Biochemist: The target is a bacterial four helix bundle protein: MATWTRFEELDAWKKARELNKRVYRLTRQPPMSKDYGLCDQMRRSSLSVMCNIAEGFERGSRNEFIQFLGYAKGSAGEVRAQLVAAIDAPYIDEATFEEMTALAVQVGQVIAGLIRYLQRSGIRGPRHQTFADAE

The starting minibinder is: MTAEEIVEKIKKQIEKVKDDSAEELVKVFLIVRRNKEILTPEAIDKVINAIREKIKKLNDEVNKEVFEDLIDYLKALKRKKAQ

Co-folded model of the target and the binder:
Amino acid sequence: MATWTRFEELDAWKKARELNKRVYRLTRQPPMSKDYGLCDQMRRSSLSVMCNIAEGFERGSRNEFIQFLGYAKGSAGEVRAQLVAAIDAPYIDEATFEEMTALAVQVGQVIAGLIRYLQRSGIRGPRHQTFADAE
Amino acid sequence: MTAEEIVEKIKKQIEKVKDDSAEELVKVFLIVRRNKEILTPEAIDKVINAIREKIKKLNDEVNKEVFEDLIDYLKALKRKKAQ
Repeated sequence: MATWTRFEELDAWKKARELNKRVYRLTRQPPMSKDYGLCDQMRRSSLSVMCNIAEGFERGSRNEFIQFLGYAKGSAGEVRAQLVAAIDAPYIDEATFEEMTALAVQVGQVIAGLIRYLQRSGIRGPRHQTFADAE
Repeated sequence: MTAEEIVEKIKKQIEKVKDDSAEELVKVFLIVRRNKEILTPEAIDKVINAIREKIKKLNDEVNKEVFEDLIDYLKALKRKKAQ
């Protein structure tokens, strides 16, 4: 049974934080920094991954947590799409694209694993009651 | 909850933000997002000012840039409410 008391303990959140930091550093560098629209979208998407994980956790309900984790996973997918736009422009080289894409994929994978764990926990009964309180 | 009560809640959360803390910064975003409909243009100005004062005390460039993006979001929100 997993026991988390704060959202920053989650591997999903730690990976999302890493992605957000890398997106902010990437989007400040020319030539990409000059495409304000793409930079704004990518920054918003990476920050949304973090915010949705945190909000889902803070709501305290397993079902709401799963819902917001779904939103977070979608936002990680948006970053992946935006990275394709960045290399196609081109704004970034292949090494940067591969590294950033791998990180965004890892974020989605960790979130999906957490979703599956929470779903399986609800099916398996009381040993997975960490988020079933107060509802 | 009034716009003024929300401003005080946001200001208290802003004060908790430190150079090594993304957690506290994200909580500022959560309070703003949850209360964006209640925030008045005057309340938004107060939040922007509090963020600007906080940025002066931070050294971490990423955290400062995230706060600048929140200011831009708040300015856009203020313009929409003035319509």

Structural biologist: All structures and binding outcomes here are computed predictions, unsupported by any experiment.

Biochemist: The first trial changes the binder's valine 66 to glutamate. What happens?

Structural biologist: Val66, on helix 4, rests against the target's Tyr24 and Leu47. The mutation is predicted to weaken binding. No reliable binding arrangement emerges, probably because a charge is costly to bury in that hydrophobic patch.

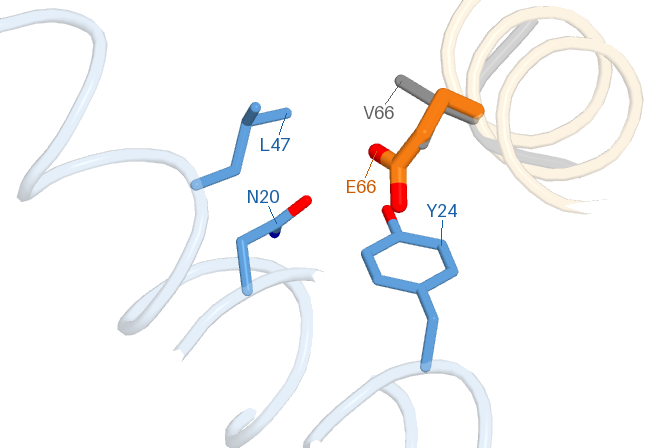
Valine 66 to glutamate, overlaid on the earlier pose, with the old side chain gray, the new one orange and target Asn20, Tyr24 and Leu47 blue. Here and below, any dashes link polar atoms that lie close in one sampled model; the description keeps to bonds found in a majority of the models.

Biochemist: What about arginine 33 to serine?

Structural biologist: Arg33, on helix 2, forms a salt bridge with target Glu55. This variant is predicted to bind more weakly than the start, and its placement is uncertain. Serine, short and neutral, presumably cannot replace that charge pairing.

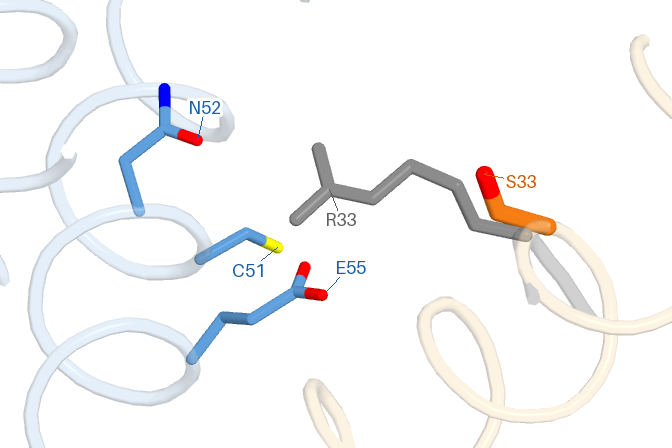
Arginine 33 to serine, overlaid on the earlier pose beside target Cys51, Asn52 and Glu55.

Biochemist: And tyrosine 73 to tryptophan?

Structural biologist: Tyr73, on helix 4, has no consistent target contact. Tryptophan is predicted to strengthen binding, giving a new running best. It hydrogen-bonds to target Asp40 and lies against Arg44 and Leu47, while binder Val26 picks up target Trp13. The larger ring likely spans a gap that tyrosine leaves open.

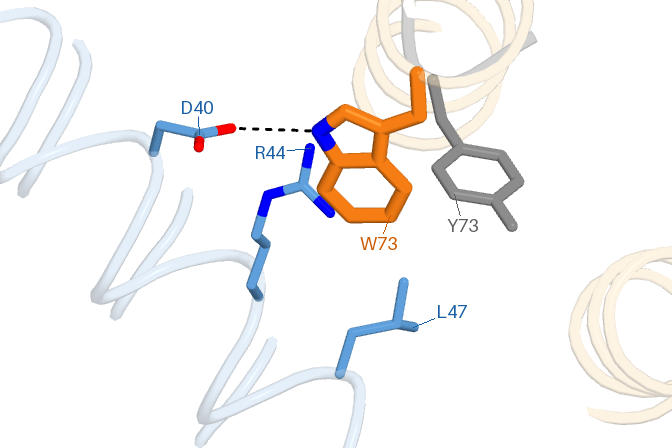
Tyrosine 73 to tryptophan, with target Asp40, Arg44 and Leu47.

Biochemist: With Trp73 kept, what does phenylalanine 29 to asparagine do?

Structural biologist: Phe29, on helix 2, covers target Leu47 and Cys51. Predicted binding is far weaker, with no convincing complex. A small polar amide seems a poor substitute for a ring on this nonpolar surface.

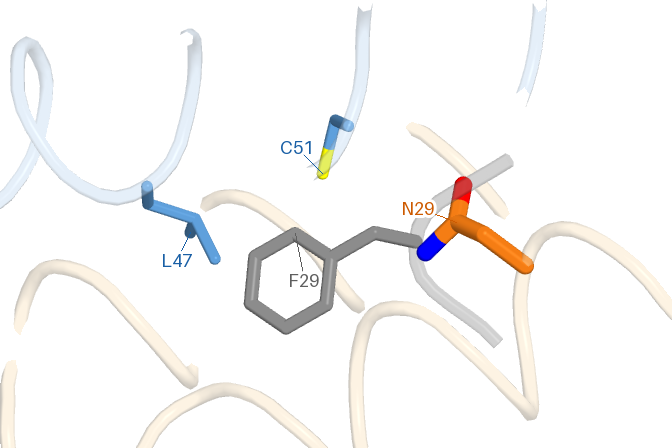
Phenylalanine 29 to asparagine, with target Leu47 and Cys51.

Biochemist: How does arginine 34 to lysine fare?

Structural biologist: Arg34, on helix 2, pairs with target Glu55 but sits near target Arg59, a like charge. Predicted binding is about the same, so arginine stays. Lysine makes no lasting contact, and losing an attraction along with a repulsion may even out.

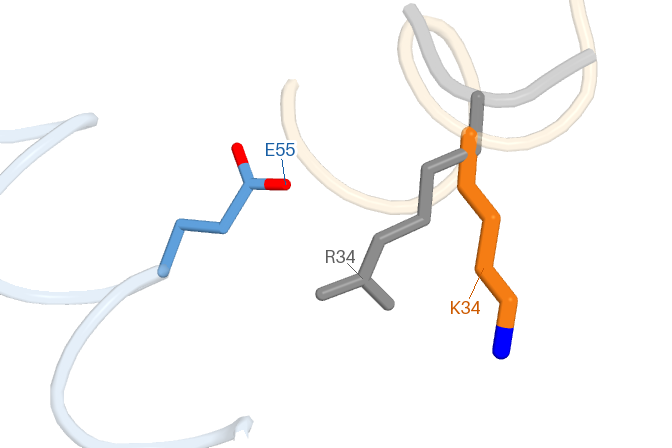
Arginine 34 to lysine, with target Glu55.

Biochemist: What of glutamate 23 to arginine together with glutamate 65 to isoleucine?

Structural biologist: Glu23, on helix 2, touches target Phe7 and the similarly charged Glu8. Glu65, on helix 4, leans on target Tyr24 and forms salt bridges with Arg28 and Arg43. The pair is predicted to weaken binding greatly, leaving no dependable placement. Losing those bridges could explain it, but neither mutation is tested alone.

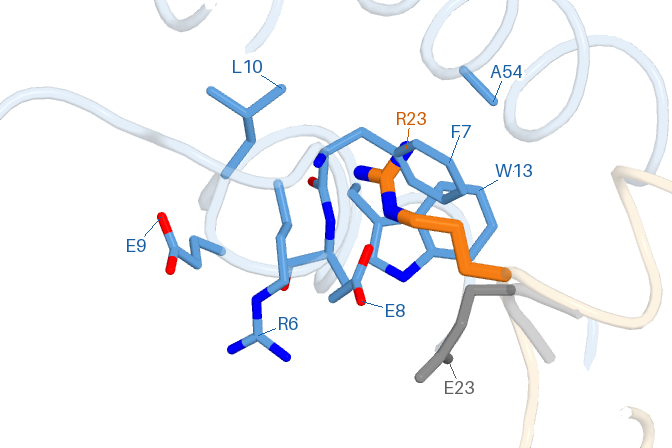
Glutamate 23 to arginine, overlaid on the earlier pose near target Phe7, Glu8 and Trp13.

Biochemist: And aspartate 69 to valine?

Structural biologist: In the running best, Asp69 on helix 4 touches and hydrogen-bonds to target Tyr24, and pairs with Arg43. The variant is predicted to bind much more weakly. It has no clear docking position, plausibly because valine's side chain offers neither a hydrogen bond nor a charge.

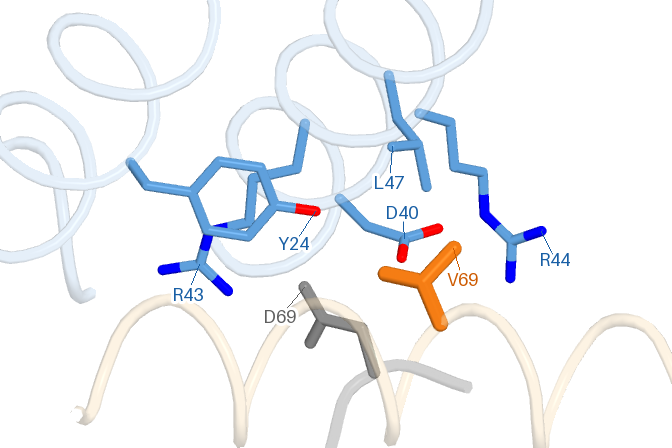
Aspartate 69 to valine, with target Tyr24, Arg43 and their neighbours.

Biochemist: What comes of aspartate 20 to glycine plus serine 21 to glutamate?

Structural biologist: Both lie in a binder loop, where Asp20 makes a backbone hydrogen bond to target Arg17 and Ser21 only grazes it. Together they are predicted to strengthen binding, and both are carried forward. Those contacts persist, while binder Arg34 no longer sits close to target Arg59. The local contacts don't explain the gain, and this trial cannot separate the mutations.

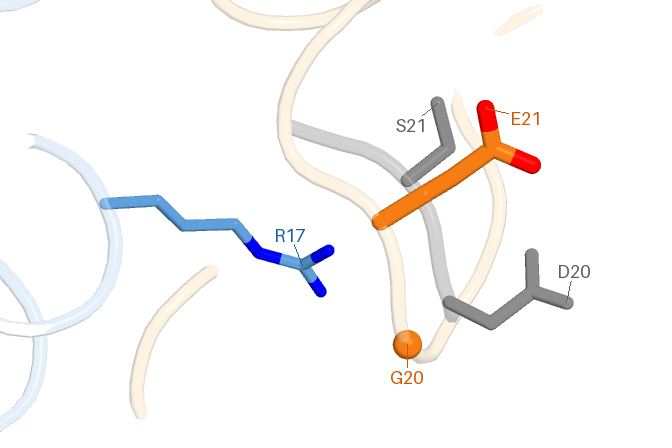
Aspartate 20 to glycine and serine 21 to glutamate, with target Arg17.

Biochemist: How about valine 26 to tyrosine?

Structural biologist: Val26, on helix 2, nestles among target Trp13, Met50 and Cys51. Tyrosine is predicted to weaken binding sharply. No trustworthy complex results, suggesting that the space is too tight for its ring.

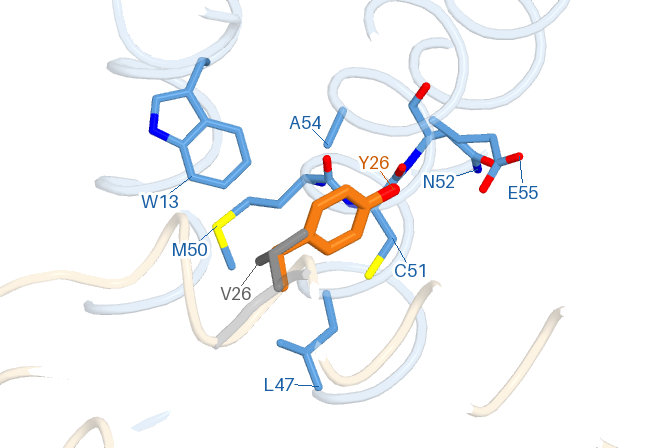
Valine 26 to tyrosine, overlaid on the earlier pose near target Trp13, Met50 and Cys51.

Biochemist: And leucine 30 to histidine with arginine 34 to valine?

Structural biologist: Leu30, on helix 2, sits against target Cys51, Ala54 and Glu55, and binder Arg34 pairs with that same glutamate. Much weaker binding is predicted, with no settled arrangement. Since lysine at 34 loses the bridge harmlessly, I suspect the more polar histidine, though valine may contribute.

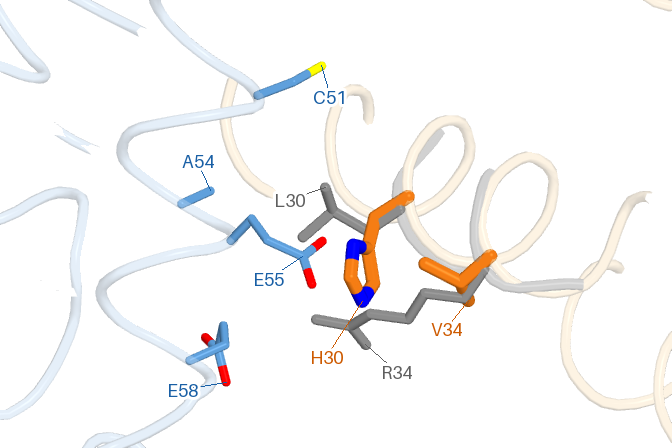
Leucine 30 to histidine and arginine 34 to valine, overlaid on the earlier pose near target Cys51, Ala54 and Glu55.

Biochemist: What does leucine 30 to arginine do by itself?

Structural biologist: It replaces the same leucine over target Cys51, Ala54 and Glu55, and is predicted to weaken binding severely. The binder is modelled in a different position, with Arg30 touching target Glu98 in a salt bridge. The original site probably cannot accommodate a long, charged side chain.

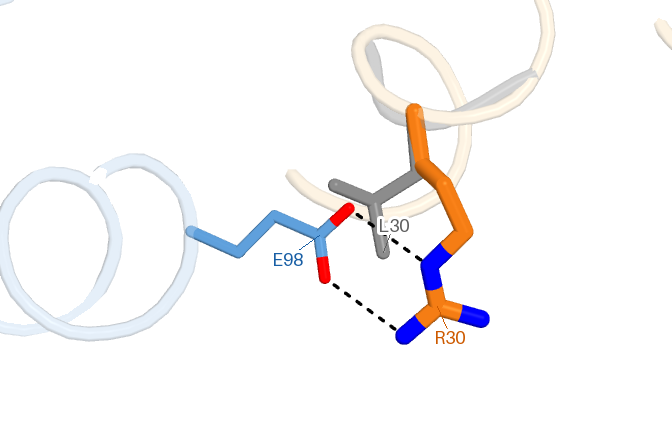
Leucine 30 to arginine, with the old binder overlaid on the variant's pose beside target Glu98.

Biochemist: What about glycine 20 to aspartate, keeping Glu21?

Structural biologist: Gly20 has the backbone hydrogen bond to target Arg17. Predicted binding hardly changes, so glycine stays. Asp20 makes no stable contact, but binder Asn63 now hydrogen-bonds to that arginine. Glycine thus looks dispensable, which points to Glu21 as the source of the earlier gain.

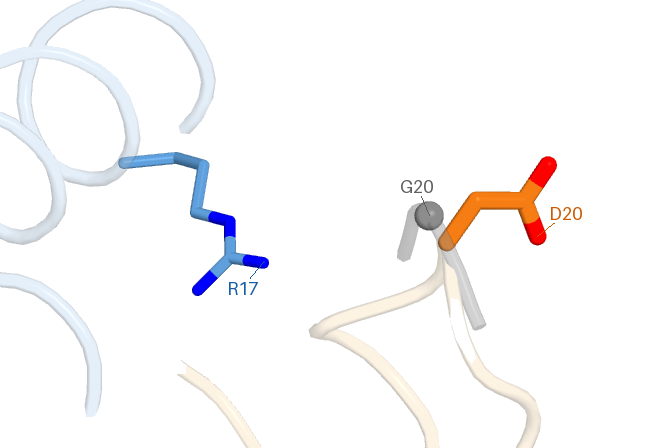
Glycine 20 to aspartate, with target Arg17.

Biochemist: And aspartate 69 to tryptophan?

Structural biologist: Asp69 engages target Tyr24 and Arg43. With tryptophan, the design is predicted to bind far more weakly and cannot be placed reliably. As with valine, the likely cause is the missing carboxylate.

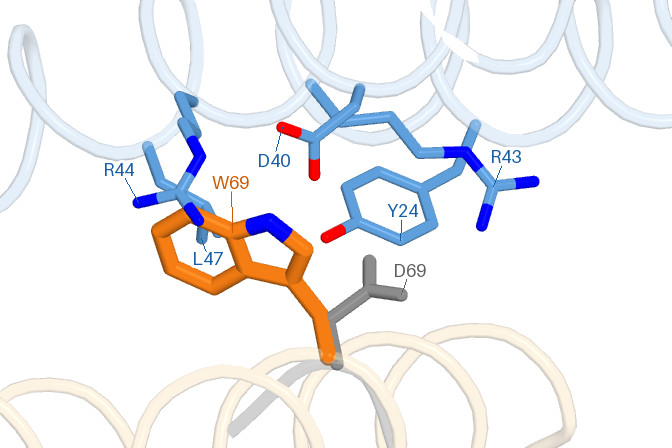
Aspartate 69 to tryptophan, overlaid on the earlier pose near target Tyr24 and Arg43.

Biochemist: How do leucine 30 to isoleucine and arginine 33 to histidine fare together?

Structural biologist: Leu30 contacts target Cys51, Ala54 and Glu55, and binder Arg33 bridges to Glu55. The combination is predicted to weaken binding greatly. The binder shifts, putting Ile30 against target Glu94 and Phe97, while His33 touches target Ile87 and hydrogen-bonds to Asp88. Altered branching, lost charge or both may undo the original fit.

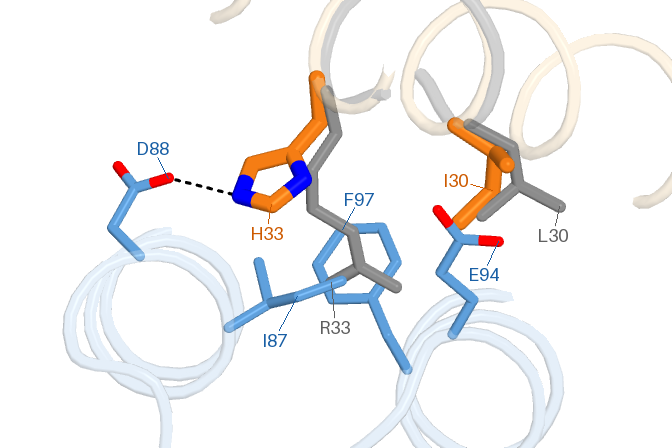
Leucine 30 to isoleucine and arginine 33 to histidine, with the old binder overlaid on the variant's pose beside target Ile87, Asp88, Glu94 and Phe97.

Biochemist: What happens with glutamate 23 to histidine?

Structural biologist: Glu23 now lies against target Phe7, Glu8 and Trp13, its charge close to that of Glu8. The variant is predicted to bind more tightly and becomes the running best. His23 keeps those neighbours, probably relieving the repulsion while offering a ring to the aromatic residues.

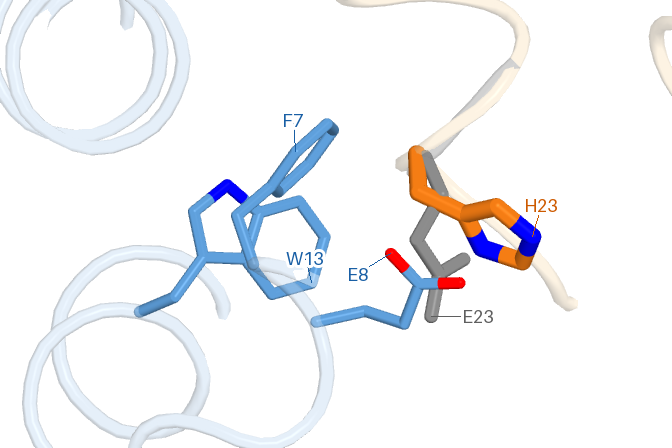
Glutamate 23 to histidine, with target Phe7, Glu8 and Trp13.

Biochemist: And glutamate 65 to tyrosine?

Structural biologist: Glu65 touches target Tyr24 and pairs with Arg28 and Arg43. Predicted binding drops steeply, and no credible complex appears. Those arginines seem to need an acidic partner, which may also account for the earlier result involving isoleucine here.

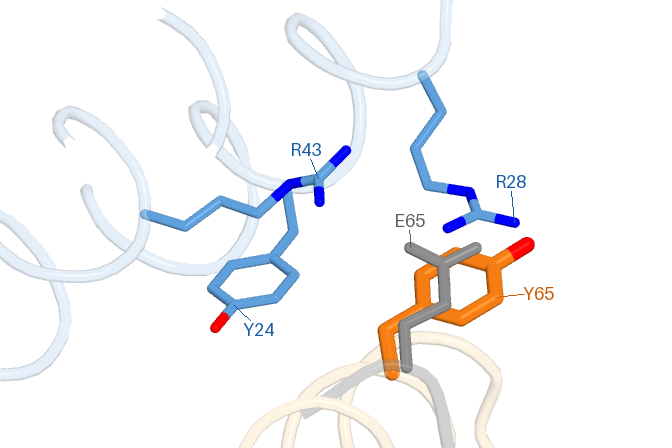
Glutamate 65 to tyrosine, with target Tyr24, Arg28 and Arg43.

Biochemist: What about asparagine 49 to glutamate?

Structural biologist: Asn49, on helix 3, has no regular contact with the target. The mutation is predicted to leave binding much as it is, and is not kept. Glutamate finds no partner either, presumably because it lies away from the interface.

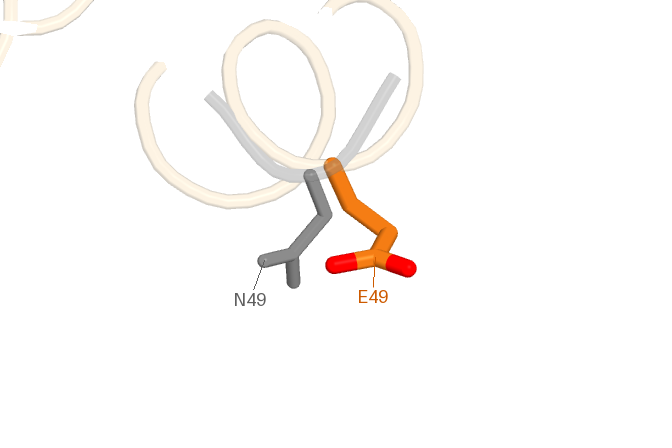
Asparagine 49 to glutamate, with no target residue near enough to draw.

Biochemist: And aspartate 72 to lysine?

Structural biologist: Asp72, on helix 4, lacks a steady target partner. Lysine is predicted to strengthen binding and is kept. It forms a salt bridge with target Asp40, while binder Val26 gains contact with target Trp13 and binder Glu65 loses its bridge to target Arg43. The new interactions apparently outweigh that loss.

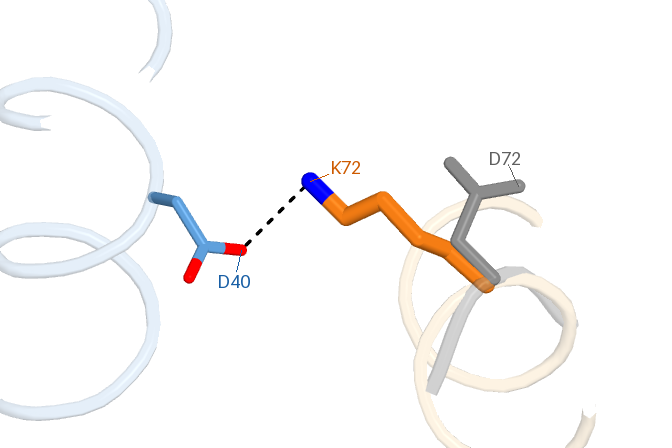
Aspartate 72 to lysine, with target Asp40.

Biochemist: Which design ranks highest overall?

Structural biologist: The one carrying Gly20, Glu21, His23, Lys72 and Trp73. It has a confidently modelled interface and is predicted to bind far more tightly than the start. Its sequence is: MTAEEIVEKIKKQIEKVKDGEAHELVKVFLIVRRNKEILTPEAIDKVINAIREKIKKLNDEVNKEVFEDLIKWLKALKRKKAQ

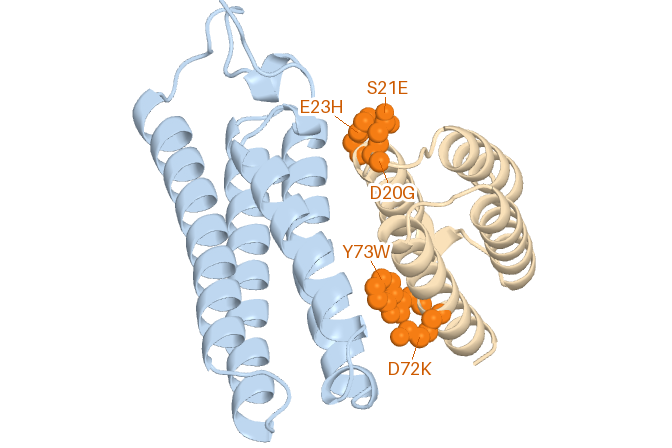
The whole final complex, with the target pale blue, the binder pale orange and side chains that differ from the start as orange spheres.

Biochemist: So what does this target want from a binder?

Structural biologist: The predictions favor a hydrophobic centre on binder helices 2 and 4. That means compact Val26 against target Trp13, Met50 and Cys51, aromatic Phe29 over target Leu47 and Cys51, Leu30 by target Ala54, and Val66 against target Tyr24 and Leu47. Binder Trp73 extends this surface and adds a hydrogen bond.

Around it, they favor complementary charges: acids at binder positions 65 and 69 for target Arg28 and Arg43, arginine at 33 for target Glu55, and lysine at 72 for target Asp40. Histidine suits position 23 better than glutamate, beside target Glu8. Binder positions 20 and 49, and position 34 with lysine, tolerate the single changes tried.

They argue against polar or charged residues in the centre, a bulky ring at 26, and giving up the charges at 33, 65 or 69.